Client: The target is an ABM domain-containing protein from Actinomycetota.

Target sequence: MAVIETHTFRLRAGADEEAFLQTDKLVQTAFIANQPGFVRRTTARGIDREWIVIVLWRSDADATAAAAVPHDSVAAFAGFTEAVATKRYTTLD

Starting nanobody sequence: QVQLQESGGGLVQPGGSLRLSCAASGRTLKGHAMSWFRQAPGKEREFVAVAMWSLGKTFYADSVQGRFTVSRDDAKNTVYLQMNSLKPEDTAVYYCAILEGNYFETFKEYWGQGTQVTVSA

The two are predicted to dock like this:
């Protein structure tokens, strides 16, 4: 079953949004696009420094496997964020 | 475990240059990023640059783009911040940090003690 994974967070105080967005693009192009079972990833800006990243995976196992892979771009991305919450949902379609 | 030691801070006149070093002890691992941050008196700590160790990519804050350059010496496990065309607003304590972890599960941050940079006439 395909899964949707959500990551909600705020940018840390003093974070540079442009550098964060460049780092987010590297997560997409250098890491997650190459992970088995990856389908789609979207980053959206909320209010009050809140953000969401939404990832569609072909399976729960694929999402879990990707979460275990260390990568420079992911570490850099994490350095911009705080108050991270991750949730996973099974698709009905 | 990773330990960090910064050096190279000091007093410099506007328009001058300074090179900071951040020496990391321990081993280099996949999933590491190295960052420079600075904190001026009475202000929040702010991002300066991030360098991705394996990818060889570096991003800068807008305020320093074109003036600051990150480089590294893999043999010495050291990252440098070359600061050119320094301005009084660059006065701050500069910190290096190593970030490690994987996709949103576990993150560890290792910080140096900081090195003072003062840009004054």
């Amino acid at each position: 079953m395909a899964v949707i994974e959500t990551h909600t967070f705020r940018l840390r105080a003093g974070a540079d949004e442009e550098a964060f967005l460049q780092t987010d693009k590297l997560v997409q192009t250098a890491f997650i696009a190459n992970q088995p079972g990856f389908v789609r990833r979207t980053t959206a800006r909320g209010i009050d420094r809140e953000w969401i990243v939404i990832v569609l995976w072909r399976s729960d196992a694929d999402a879990t496997a990707a979460a275990a892979v260390p990568h420079d771009s992911v570490a850099a991305f994490a350095g911009f964020t705080e108050a991270v919450a991750t949730k996973r949902y099974t698709t009905l379609d | 475990q990773v330990q960090l030691q910064e050096s190279g801070g000091g007093l410099v006149q506007p328009g001058g240059s300074l090179r900071l070093s951040c020496a990391a002890s321990g081993r280099t691992l996949k999933g590491h990023a190295m960052s420079w941050f600075r904190q001026a008196p009475g202000k929040e700590r702010e991002f300066v640059a991030v360098a991705m160790w394996s990818l060889g990519k570096t991003f800068y804050a807008d305020s320093v783009q074109g003036r600051f350059t990150v480089s590294r010496d893999d043999a010495k496990n050291t990252v440098y911040l070359q600061m050119n065309s320094l301005k009084p607003e660059d006065t701050a304590v500069y910190y290096c940090a190593i970030l490690e972890g994987n996709y949103f599960e576990t993150f560890k941050e290792y910080w140096g003690q900081g090195t003072q940079v003062t840009v004054s006439a």

Consultant: All the structures and binding outcomes here are computed predictions, not measurements.

Client: What does Leu55→Lys do in the binder's CDR2, numbering each chain sequentially?

Consultant: Leu55 rests against target Ala30, His71, Asp72 and Ser73, and its backbone hydrogen-bonds to Asp72. The replacement is predicted to impair binding severely. No reliable bound arrangement emerges, possibly because a charged side chain suits this partly nonpolar patch poorly.

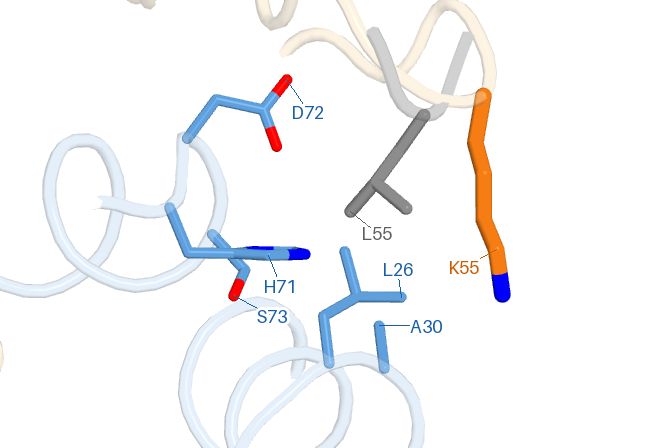
Leu55→Lys, with the old side chain gray, the new one orange, and target Leu26, Ala30, His71, Asp72 and Ser73 blue. Each close-up shows one of several predicted models, with close polar atoms joined by dashes; the text goes by what most predictions agree on, which may be fewer bonds.

Client: What about Ser54→Gly + Phe107→Tyr?

Consultant: In CDR2, Ser54 bonds through its backbone to target Asp72, while Phe107 in CDR3 touches target Ala78. The pair is predicted to be neutral, so the parent sequence stays. Glycine keeps the backbone bond, suggesting that serine's side chain is dispensable. Tyr107 finds no lasting contact, and binder Asn102 leaves target Ala68.

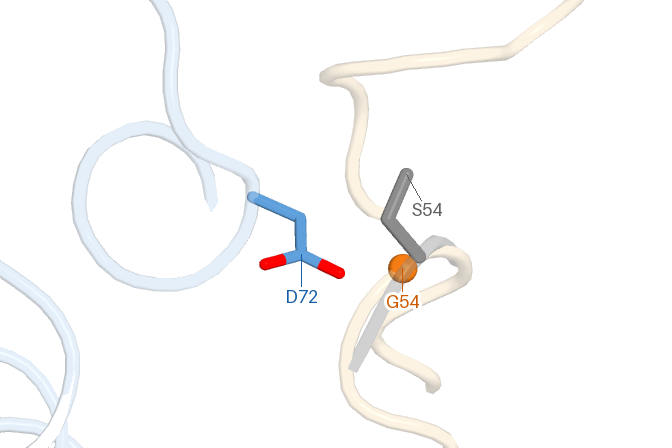
Ser54→Gly beside target Asp72.

Client: And Phe59→Tyr + Gly101→His?

Consultant: Phe59 in CDR2 lies on the target's helical Gln22, Thr23 and Leu26. Gly101 in CDR3 only grazes target Pro70, His71 and Ala75. This mutant is expected to reduce affinity sharply. It cannot be placed confidently on the target, and either replacement could be responsible.

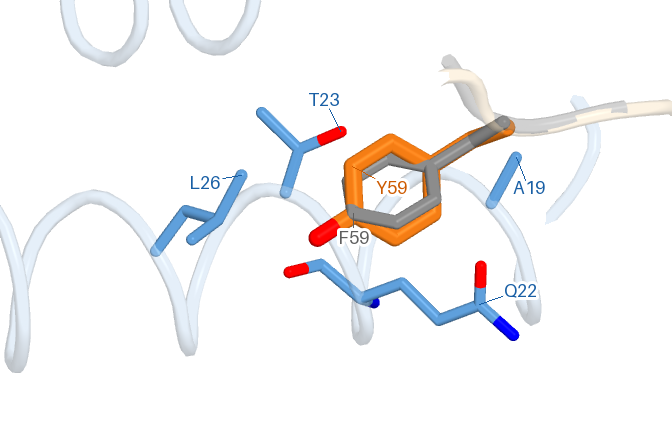
Phe59→Tyr overlaid on the parent pose, near target Ala19, Gln22, Thr23 and Leu26.

Client: How does Met52→Arg + Ser54→His fare?

Consultant: Met52 in CDR2 nestles among target Leu26, Asp72, Ser73 and Ala76, close to Ser54's backbone bond with Asp72. A large loss is predicted, with no dependable complex. Burying arginine's charge where methionine sits is a plausible cause, though the two replacements are not separated here.

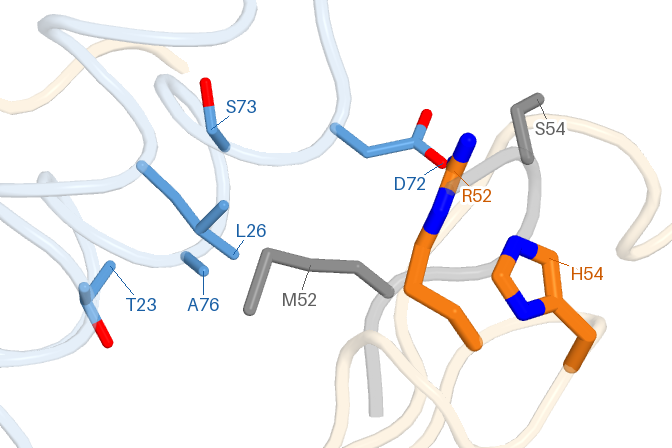
Met52→Arg + Ser54→His overlaid on the parent pose, near target Leu26, Asp72, Ser73 and Ala76.

Client: What happens with Gly31→Arg + Gly101→Leu?

Consultant: Gly31 in CDR1 just brushes target Asp72, as Gly101 does Pro70, His71 and Ala75. Binding is predicted to diminish greatly. The binder's placement becomes uncertain, and added bulk at either glycine might be the reason.

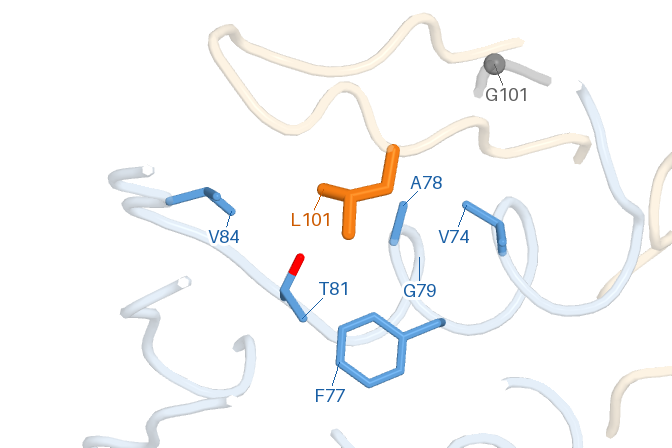
Gly101→Leu overlaid on the parent pose, near target Val74, Phe77, Ala78 and Gly79.

Client: And Gly101→Arg + Phe104→Leu?

Consultant: Gly101 has the same faint contacts, and Phe104, also in CDR3, leans on His7 in a target strand. The combination is predicted to be strongly deleterious. There is no trustworthy interface to inspect, but the recurrence of position 101 makes it a suspect.

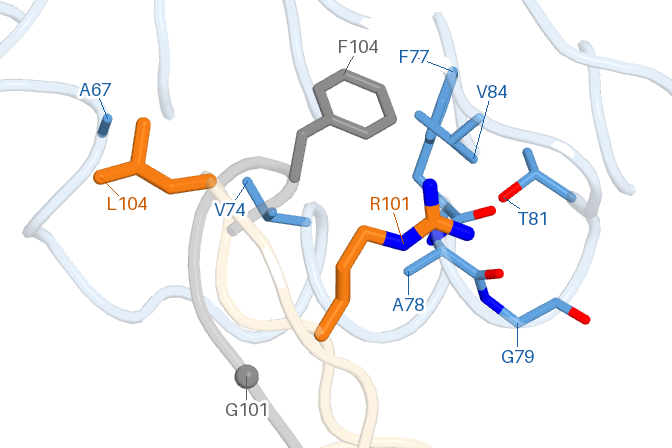
Gly101→Arg + Phe104→Leu overlaid on the parent pose, near target Ala67, Val74, Phe77 and Ala78.

Client: What does Gly101→Ile do alone?

Consultant: It changes only the glycine skimming target Pro70, His71 and Ala75, and that is enough for a large predicted loss. Again no convincing complex forms. The loop probably lacks room for a bulky side chain, or needs a shape that one disfavors. A residue can matter while hardly touching the target.

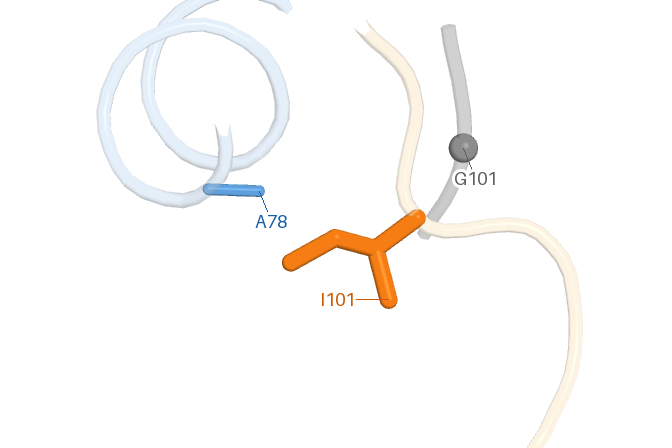
Gly101→Ile overlaid on the parent pose, beside target Ala78.

Client: How about Leu55→Ala?

Consultant: This shortens the leucine lying on target Ala30 and His71 through Ser73. It is expected to reduce affinity, though less than lysine does. Ala55 holds no stable contact. Binder Phe47 also loses target Asp16 and Ala19, and binder Val50 loses Phe80, while binder Phe37 meets Arg12. Leucine's bulk may therefore help seat the whole nanobody.

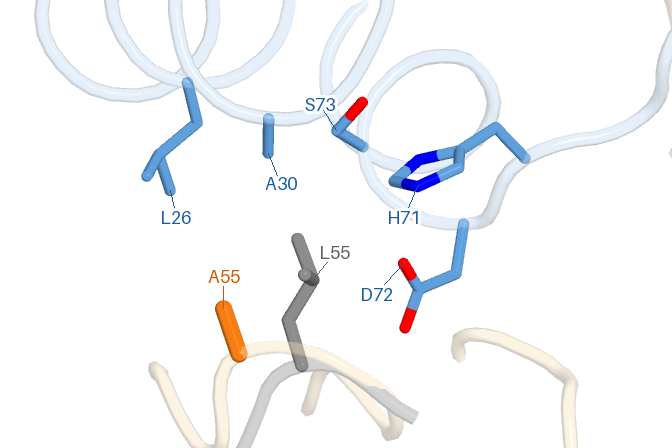
Leu55→Ala among target Leu26, Ala30, His71, Asp72 and Ser73.

Client: What comes of Leu99→Phe?

Consultant: Leu99 in CDR3 touches target Ala75. The replacement is predicted to boost binding greatly, and this mutant becomes the parent sequence. Phe99 reaches target Arg12, Ala78 and Gly79 instead. Its broad ring likely fits the helix surface that small alanine and glycine residues leave open, and aromatic rings also pair well with arginine.

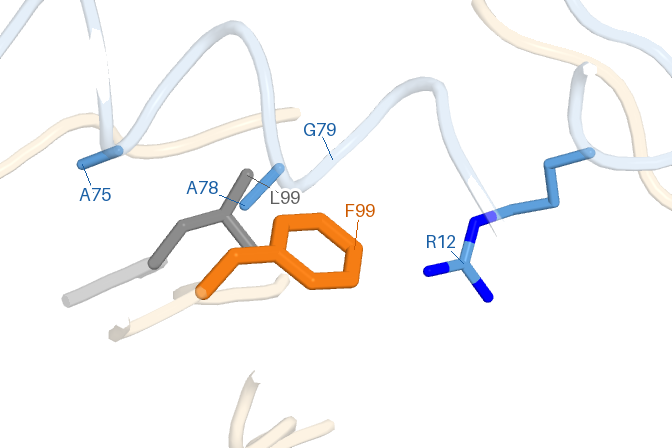
Leu99→Phe with target Arg12, Ala75, Ala78 and Gly79.

Client: On that parent, what about Asn102→Arg + Phe104→Gly?

Consultant: Asn102 in CDR3 touches target Ala67 and bonds to its backbone, while Phe104 now contacts target Glu5 and His7. The pair is predicted to improve binding, and both are carried forward. Arg102 lies along target Ala67 and Ala68, and Gly104's backbone hydrogen-bonds to target Thr86, although binder Tyr103 loses a bond to target Arg41. Removing the ring may let the loop approach the strand, but this mutant alone cannot assign the credit.

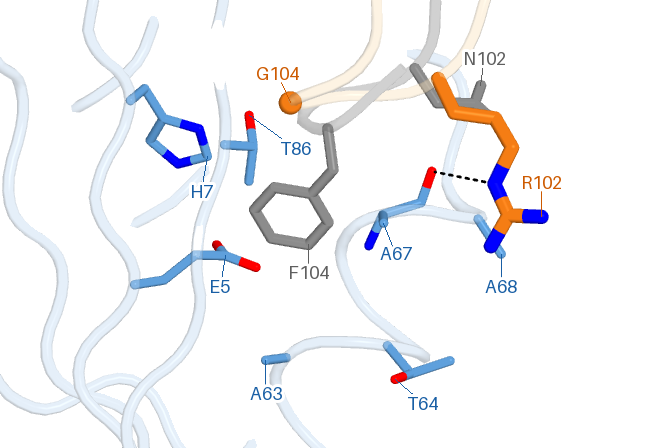
Asn102→Arg + Phe104→Gly with target Glu5, His7, Ala67, Ala68 and Thr86.

Client: And Gly31→Tyr + Gly101→Ala?

Consultant: In this parent, Gly31 shares a backbone hydrogen bond with target Asp72, and Gly101 has no persistent contact. The result is a predicted gain, so both join the parent sequence. Tyr31 rests on target Pro70, and Ala101 lightly meets Val74, Ala75 and Ala78. Binder Tyr103 gains target Val27 and recovers its Arg41 bond, while binder Phe107 leaves Val74 and Ala78. A methyl group apparently fits at 101, though the surrounding loop has changed since the bulkier mutants, and either replacement could supply the benefit.

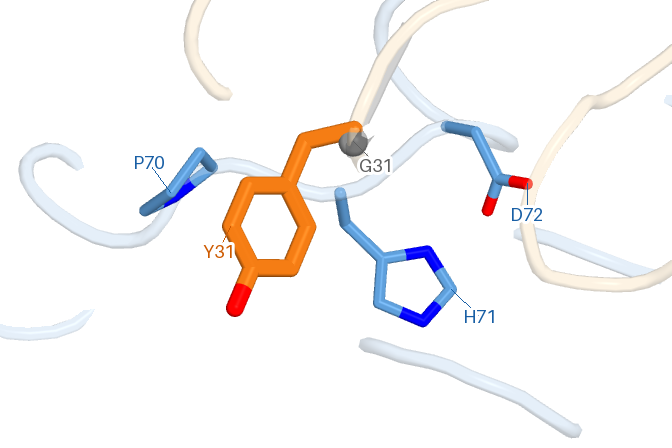
Gly31→Tyr near target Pro70, His71 and Asp72.

Client: What is the effect of Ser54→His + Arg102→Phe?

Consultant: Ser54 still bonds through its backbone to target Asp72, and Arg102 touches target Ala68 and Pro70. Predicted binding is essentially unchanged, so neither is kept. His54 adds a hydrogen bond to Asp72, and Phe102 spans target Ala67 through Pro70, but binder Tyr31 loses Pro70. These changes may cancel. Tolerance of histidine here also points toward Met52→Arg as the earlier problem.

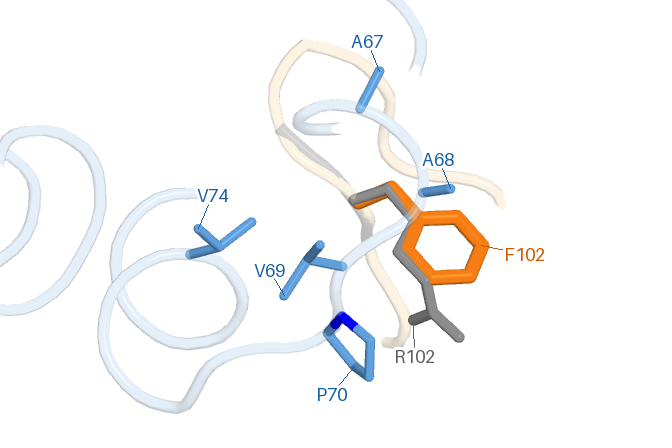
Arg102→Phe with target Ala67, Ala68, Val69, Pro70 and Val74.

Client: How does Tyr31→Asp + Leu55→Ile compare?

Consultant: Tyr31 sits on target Pro70, and Leu55 on Ala30, His71 and Asp72. This mutant is predicted to be neutral, and the parent sequence stands. Asp31 makes no lasting contact. Ile55 touches target Leu26, Ala30 and His71 without the backbone bond to Asp72, which gains a bond from binder Ser54. A similarly sized hydrophobic residue seems sufficient at 55, and the ring at 31 looks optional.

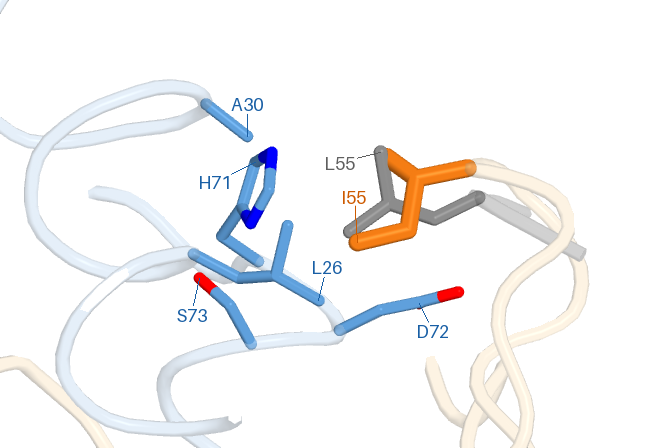
Leu55→Ile among target Leu26, Ala30, His71, Asp72 and Ser73.

Client: What about Tyr103→Lys?

Consultant: Tyr103 in CDR3 is surrounded by target His7, Val27, Phe31, Ile32, Val55 and Val74, and hydrogen-bonds to Arg41. Lysine is predicted to impair binding. It merely grazes target Ala68, and the binder's neighboring Arg102 and Gly104 lose their contacts too. This largely hydrophobic pocket, with an arginine alongside, probably suits an aromatic ring with a hydroxyl better than a positive charge.

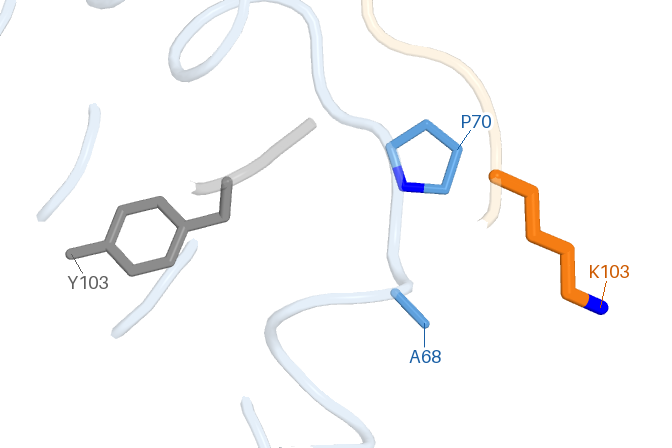
Tyr103→Lys near target Ala68 and Pro70, with the parent binder overlaid on the mutant's pose.

Client: And Gly104→Asn?

Consultant: Gly104 makes the backbone bond to target Thr86. The replacement is expected to reduce affinity. Asn104 hydrogen-bonds to target Glu5 and His7 and touches Thr86, but the backbone bond disappears, and binder Phe99 loses target Arg12 and Ala78. The new polar contacts seem to come at the cost of the loop's fit elsewhere.

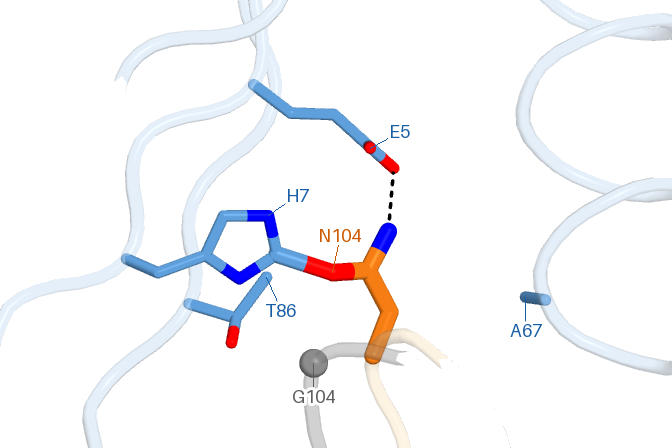
Gly104→Asn with target Glu5, His7, Ala67 and Thr86.

Client: What does Gly104→Phe do?

Consultant: It restores the starting residue in place of the glycine bonded to target Thr86, and is predicted to be deleterious. Phe104 contacts target His7, but the Thr86 bond goes, binder Phe99 again loses Arg12 and Ala78, and binder Tyr103 loses Val27. This supports a contribution from glycine itself, perhaps by letting those aromatic residues settle.

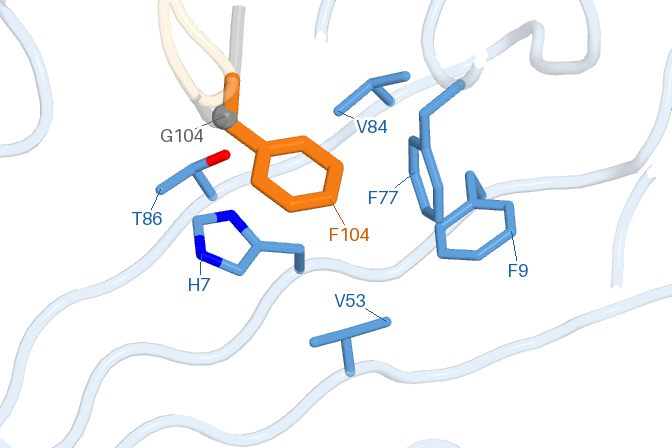
Gly104→Phe near target His7, Phe9, Val53, Phe77, Val84 and Thr86.

Client: And Phe99→Leu?

Consultant: Phe99 covers target Arg12, Ala78 and Gly79. Reverting it is predicted to diminish binding sharply. Leu99 returns to target Ala75, while binder Tyr103 loses target Val55 and its bond to Arg41. The ring likely both supplies contact and helps position CDR3.

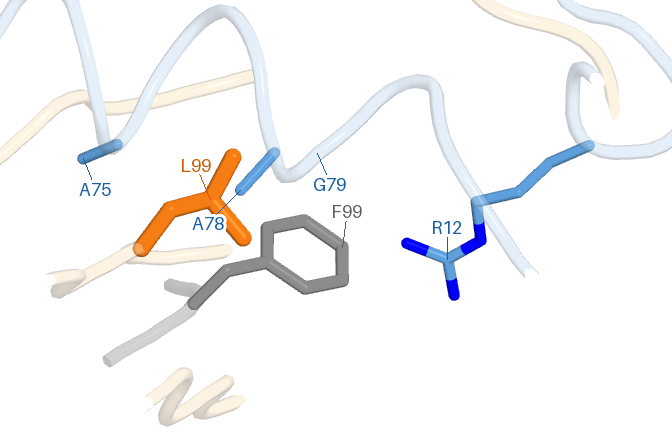
Phe99→Leu with target Arg12, Ala75, Ala78 and Gly79.

Client: Which design comes out best overall?

Consultant: The one carrying Gly31→Tyr + Leu99→Phe + Gly101→Ala + Asn102→Arg + Phe104→Gly. It is predicted to bind far better than the starting nanobody, with a confidently modelled interface.

Final sequence: QVQLQESGGGLVQPGGSLRLSCAASGRTLKYHAMSWFRQAPGKEREFVAVAMWSLGKTFYADSVQGRFTVSRDDAKNTVYLQMNSLKPEDTAVYYCAIFEARYGETFKEYWGQGTQVTVSA

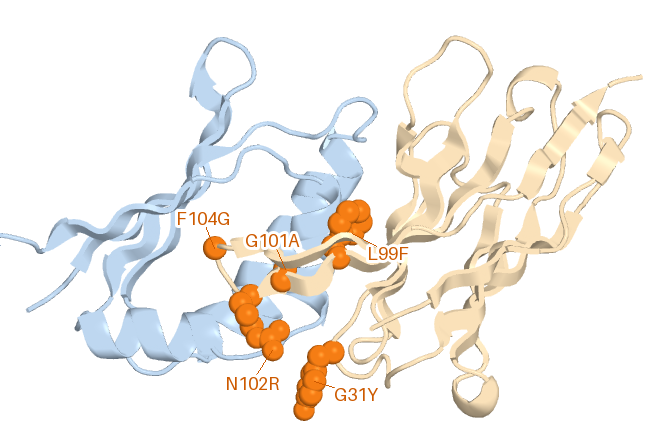
The final complex, with the target pale blue, the binder pale orange, and side chains that differ from the start as orange spheres.

Client: So what does this target want from a binder?

Consultant: The predictions favor aromatic anchors in CDR3: phenylalanine at 99 against target Arg12, Ala78 and Gly79, and tyrosine at 103 in the hydrophobic pocket by target Arg41. Around them they favor small residues, namely alanine or glycine at 101, and glycine at 104 with its backbone reaching target Thr86.

In CDR2, they favor leucine or isoleucine at 55, backbone hydrogen bonds to target Asp72 and, less certainly, keeping Met52 and Phe59. Binder Phe47 against target Gly14 and Phe80, and binder Glu109's salt bridge to Arg12, also belong to the modelled interface, though no mutant tests them. Binder positions 31, 54 and 102 appear more tolerant.

The predictions argue against lysine at 55 or 103, alanine at 55, leucine at 99, bulk at 101, and asparagine or phenylalanine at 104, where new contacts appear to unsettle the anchors.